How does a binder grip a surface made mostly of loops, where small nonpolar patches lie among charged side chains and exposed backbone? Burying a polar group costs it its water, so the binder has to offer hydrogen bonds as well as a matching shape. That was the problem facing a nanobody at this site on a FAS1 domain-containing protein from Actinomycetes. Every structure and binding effect here was computed, not measured.

The target: MAQDPVATAASNNPLLSTLVTAVKQAGLVDTLNSAQNITVFAPTNDAFAKIPKADLDALLADKAKLTKVLTYHVTPERLAPDALAGTHKTLEGGDLTVTGTTPDFTVNGNSKVLCGNVRTANATVYIVDTVLMPAS

The starting nanobody: QLQLVESGGGLVQAGGSMRLSCAASGTISDFLVGWHRQAPGKQRELVARIFFNVPWYDDSVKGRFTISRDNTKNTVYLQMNSLKVEDTAVYYCAAFGILSPSEYRAHEYWGQGTQVTVSS

Numbering runs sequentially along each chain, not by an antibody scheme. Each step changed the best design so far, called the template.

The first step paired F96Y with A106G in CDR3, and predicted binding was weaker. The binder's Phe96 had rested on the target's Pro76, Glu77 and Lys89, while its Ala106 touched Glu77 and made a backbone hydrogen bond there. The variant could not be placed reliably, leaving both the added hydroxyl and the more flexible backbone as suspects.

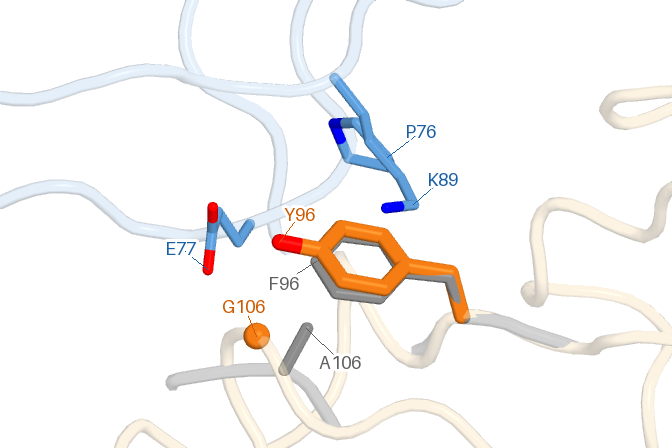
F96Y and A106G overlaid on the template's pose, with old side chains gray, new ones orange, and the target's Pro76, Glu77 and Lys89 blue. Only one of the repeated predictions is pictured each time, with dashes for its possible hydrogen bonds; only those that persist from model to model count as bonds in the text.

R49N and F52M, both in CDR2, came out behind in the prediction. In the template, Arg49 hydrogen-bonded to the backbone of the target's Gly93, despite the like charge of nearby Lys89, and Phe52 covered the target's Thr31, Ser34 and Ala35. No dependable pose emerged, and neither change could be blamed alone.

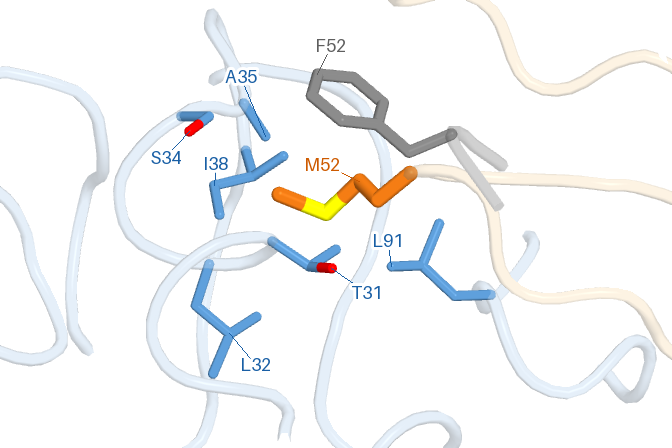
F52M overlaid on the template's pose, near the target's Thr31, Ser34 and Ala35.

With I98Y in CDR3, predicted affinity increased sharply. Isoleucine had touched only the target's Asn37. Tyrosine kept that contact, reached Glu77 and hydrogen-bonded to the Arg78 backbone, suggesting that a ring with a polar tip suited these loops. Elsewhere, the binder's Phe51 gained packing on the target's Ile38 and Pro76, though its Ala106 lost the bond to Glu77. This variant became the template.

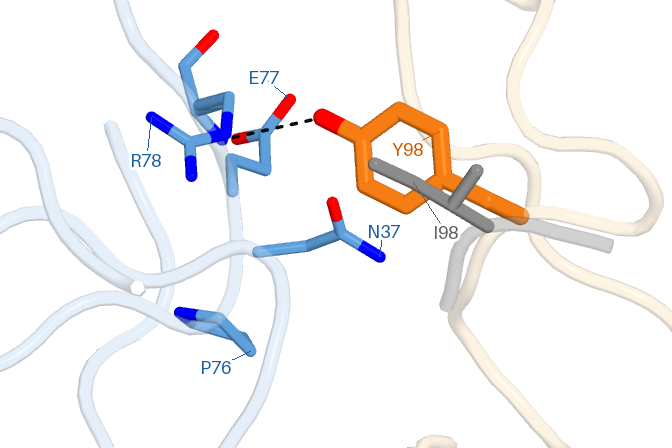
I98Y beside the target's Asn37, Glu77 and Arg78.

F52I in CDR2 outperformed that template in silico and was carried forward. Phenylalanine had lain against the target's Ser34 and Ala35, whereas isoleucine touched only Ala35. The binder's Ala106 regained its backbone bond to the target's Glu77, which may have helped, but the local contacts did not explain the gain.

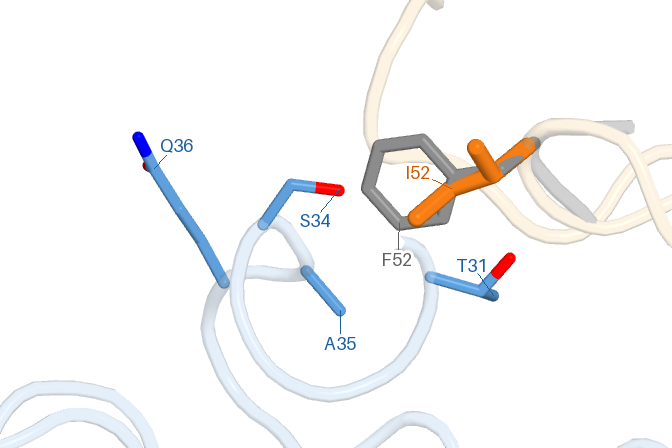
F52I near the target's Ser34 and Ala35.

Combining D30N in CDR1 with N53D in CDR2 left predicted binding about the same. The binder's residue 30 still leaned on the target's Gln36 and added a hydrogen bond to its backbone, while residue 53 bonded to the target's Thr31 as either amide or acid. The new bond may only have replaced one to water. Neither change was kept.

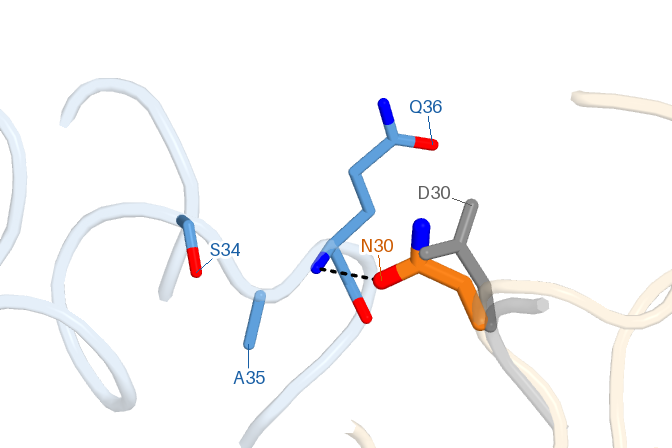
D30N beside the target's Ala35 and Gln36.

Next came I52Y and V54L in CDR2, and the pair came out ahead in the prediction. Tyrosine kept isoleucine's contact with the target's Ala35 and added a hydrogen bond to the Gln36 backbone. Valine had only grazed the target's Leu28, Thr31 and Thr71, while the longer leucine settled against Leu28 and Thr31. Extra reach plausibly helped at either position, and both changes entered the template.

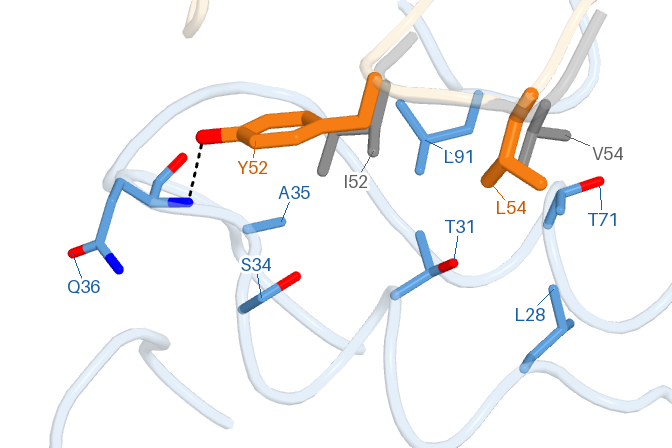
I52Y and V54L with the target's Leu28, Thr31, Ala35 and Gln36.

R49N with Y98D made the nanobody far less likely to bind, by the model. The template's Arg49 had bonded to the backbone of the target's Thr90, and its Tyr98 had spanned the target's Asn37, Glu77 and Arg78. The variant had no trustworthy pose. A short acid near Glu77 could bring repulsion and lose packing, though its effect was not isolated.

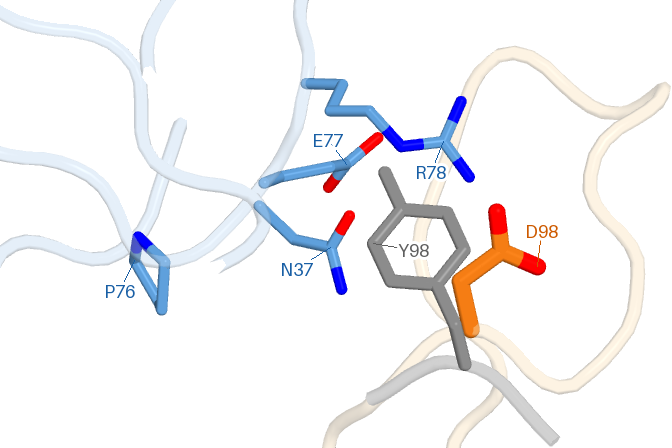
Y98D overlaid on the template's pose, by the target's Asn37, Glu77 and Arg78.

Predicted affinity decreased steeply with F51D. This CDR2 phenylalanine had occupied a nonpolar patch formed by the target's Ala35, Ile38, Pro76 and Leu91. The variant's placement was uncertain, but aspartate would presumably leave the patch poorly filled and bury a charge without a partner.

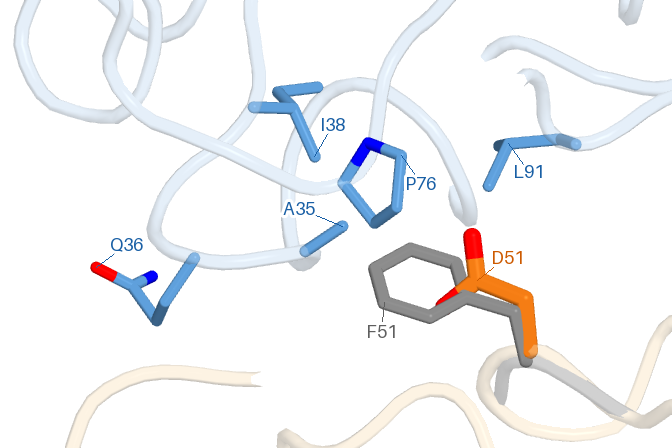
F51D overlaid on the template's pose, among the target's Ala35, Ile38, Pro76 and Leu91.

N53H finished about level in the prediction and was not adopted. Asparagine's hydrogen bond to the target's Thr31 disappeared, and histidine found no lasting contact. The binder's Arg49 gained packing and a hydrogen bond at the target's Gly93, while its Asp30 left the target's Gln36, so gains and losses may have cancelled.

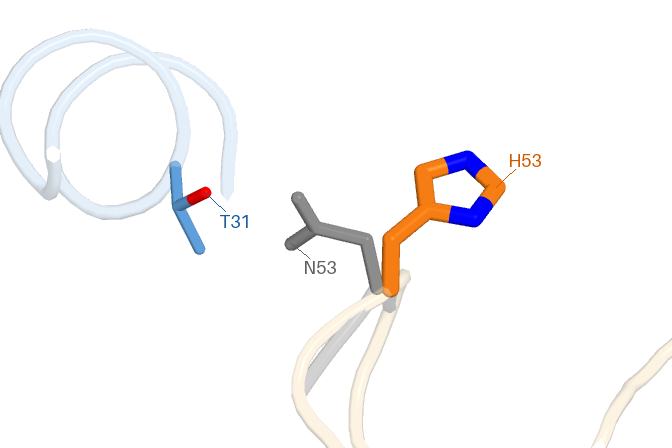
N53H near the target's Thr31.

Together, Y98F and P101Y in CDR3 underperformed badly in silico. The template's Tyr98 and the backbone of its Pro101 had each hydrogen-bonded to the target's Arg78. Phenylalanine lacks the hydroxyl, and replacing proline loosens a loop. Either could have mattered, but no reliable complex was obtained.

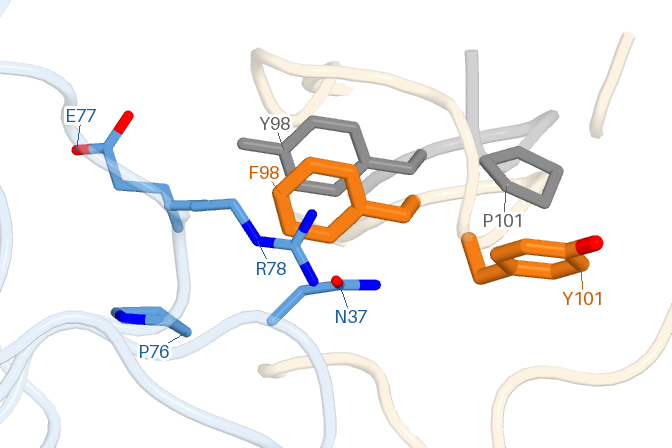
Y98F and P101Y with the target's Asn37, Glu77 and Arg78.

Predicted binding was much weaker after Y52F and W56Y in CDR2. The binder's Tyr52 had bonded to the backbone of the target's Gln36. Its Trp56 had covered the target's Glu92 and Gly93 and bonded to the Glu92 backbone. The pose was unresolved, but since both replacements were aromatic, a ring alone was apparently insufficient in at least one position.

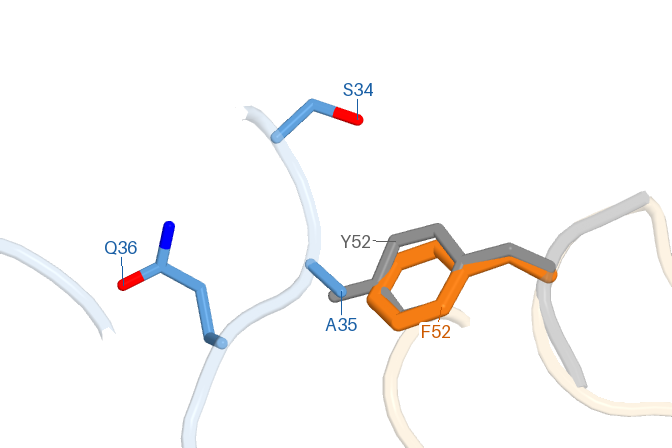
Y52F overlaid on the template's pose, beside the target's Ala35 and Gln36.

Y52D, on its own, fell far behind in the prediction. It removed the tyrosine that lay on the target's Ala35 and reached the Gln36 backbone, and no convincing pose remained. Aspartate is short, costly to strip of water and unable to donate a hydrogen bond, any of which might explain the loss.

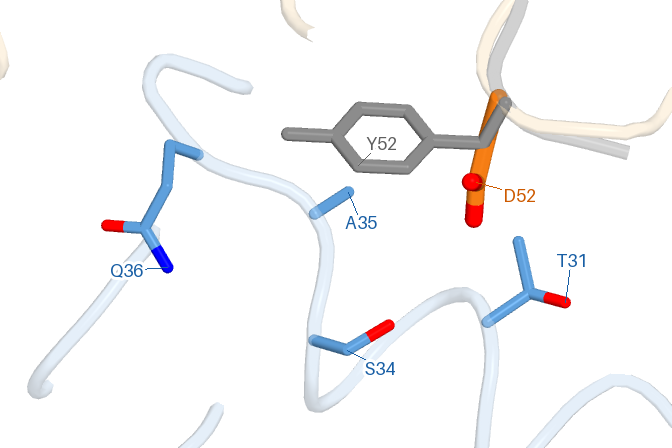
Y52D overlaid on the template's pose, near the target's Ser34, Ala35 and Gln36.

With F96L and P101D in CDR3, predicted affinity decreased. Leucine kept phenylalanine's contact with the target's Glu77 but lost Pro76 and Lys89. Aspartate merely brushed the target's Arg78, where proline's backbone had made a hydrogen bond. The binder's Arg105 also lost its salt bridge to Glu77 and its packing on the target's Ala83, so the damage seemed spread along the loop.

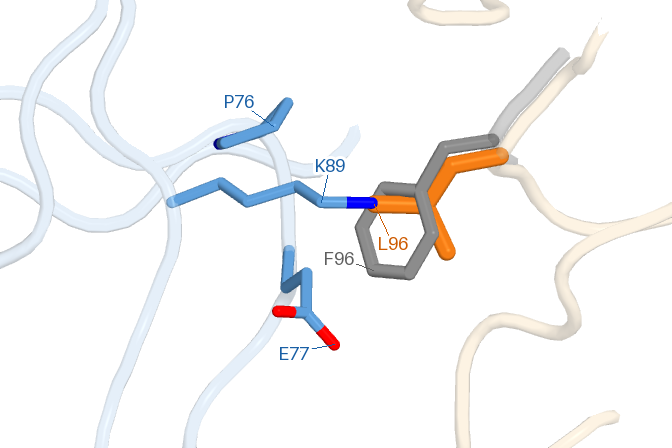
F96L beside the target's Pro76, Glu77 and Lys89.

By the model, Y98W was much less likely to bind. Tyrosine had fitted against the target's Asn37, Glu77 and Arg78, while the tryptophan variant could not be positioned with confidence. The indole was perhaps too bulky, or its hydrogen bond donor misplaced for the Arg78 backbone.

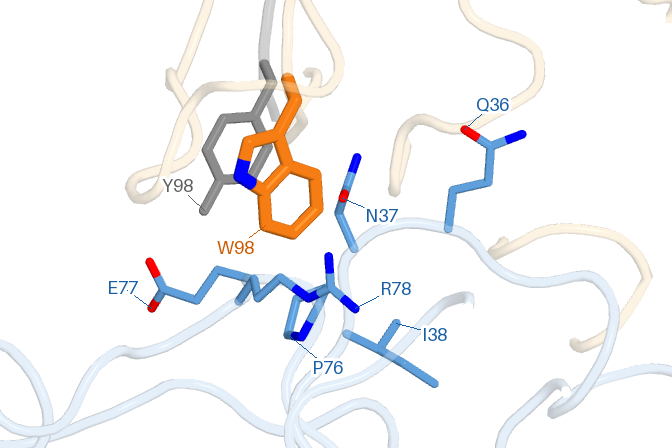
Y98W among the target's Asn37, Pro76, Glu77 and Arg78.

Y52Q underperformed the template in silico. Glutamine hydrogen-bonded to the target's Ser34, abandoning tyrosine's contacts with Ala35 and Gln36. The binder's Phe51 also slipped off the target's Ile38 and Pro76, and its Asn53 lost the bond to the target's Thr31. The new bond seemed to come at the cost of how CDR2 sat.

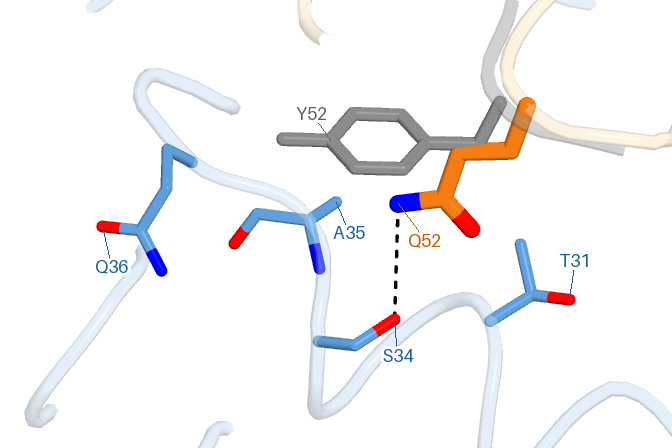
Y52Q with the target's Thr31, Ser34, Ala35 and Gln36.

Predicted affinity was essentially unchanged by D30Q in CDR1 with Y104K in CDR3, and the template stayed. Glutamine touched the target's Gln36 as aspartate had. Tyrosine had rested on the target's Ala80 and Asp82 and bonded to the latter, whereas lysine only skimmed Arg78. Those tyrosine contacts may have been worth little, unless the other change compensated.

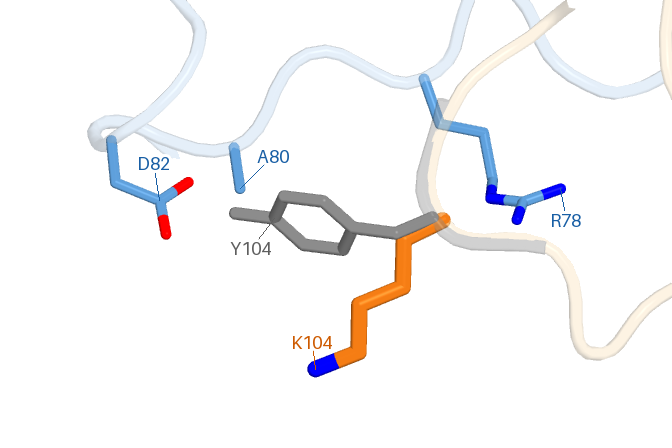
Y104K near the target's Arg78, Ala80 and Asp82.

N53Y gave weaker predicted binding. Like histidine, tyrosine gave up asparagine's bond to the target's Thr31 without a stable replacement, so that loss alone was an unlikely cause. This time the binder's Arg105 also let go of the target's Glu77 and Ala83, hinting that the larger ring disturbed the wider fit.

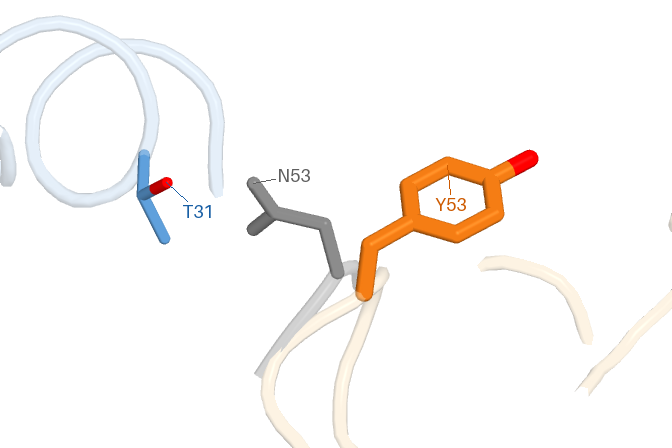
N53Y beside the target's Thr31.

Y98M came out far behind in the prediction. Methionine still lay against the target's Asn37 and Glu77 but lost tyrosine's packing and hydrogen bond at Arg78. The binder's Trp56 also left the target's Gly93, and its Arg105 lost the Glu77 salt bridge. Flexible nonpolar bulk was apparently no substitute for a hydroxyl-tipped ring.

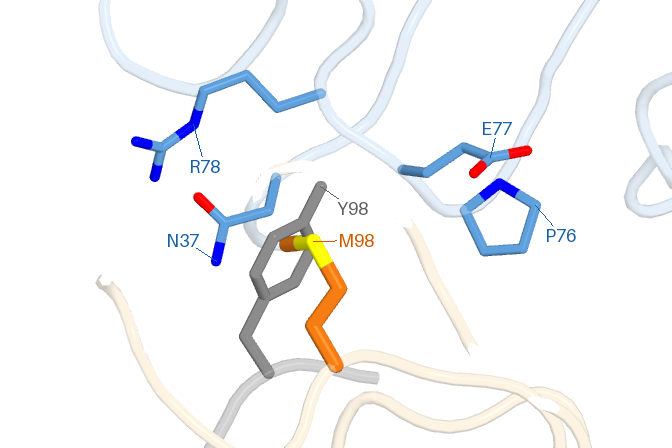
Y98M with the target's Asn37, Glu77 and Arg78.

The best design overall was the template from the sixth step, which carried F52Y, V54L and I98Y and had much stronger predicted binding than the start.

Its sequence: QLQLVESGGGLVQAGGSMRLSCAASGTISDFLVGWHRQAPGKQRELVARIFYNLPWYDDSVKGRFTISRDNTKNTVYLQMNSLKVEDTAVYYCAAFGYLSPSEYRAHEYWGQGTQVTVSS

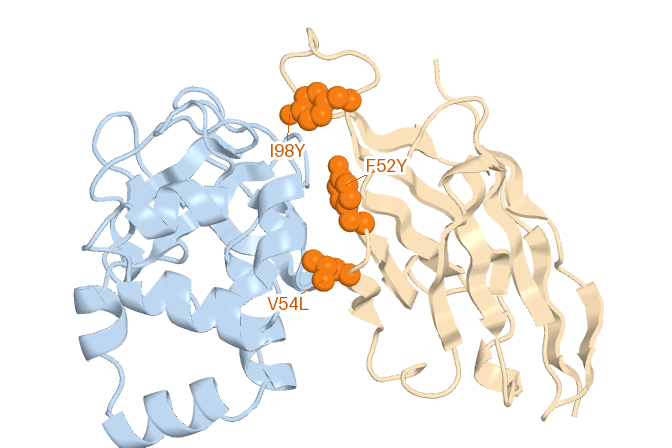
The whole final complex, with the target pale blue, the binder pale orange and side chains that differ from the start as orange spheres.

The predictions favored a binder that packed against this target's loops while hydrogen-bonding to their backbone. The clearest preference was tyrosine at binder position 98, reaching the target's Arg78, where isoleucine, methionine and tryptophan all fell far short. In CDR2, they favored nonpolar Phe51 on the hydrophobic patch, and Tyr52 at the target's Gln36 together with Leu54 against the target's Leu28 and Thr31. The binder's Arg49, Trp56, Phe96 and Pro101 looked worth keeping, though they were changed only in pairs, as did the salt bridges from its Arg105 and Glu108 to the target's Glu77 and Lys89.

Binder positions 30 and 104 appeared more forgiving, as did 53, except for tyrosine. The predictions argued against aspartate at 51 or 52, against glutamine at 52, and against assuming that one aromatic ring could stand in for another where a polar group had to meet the target's backbone.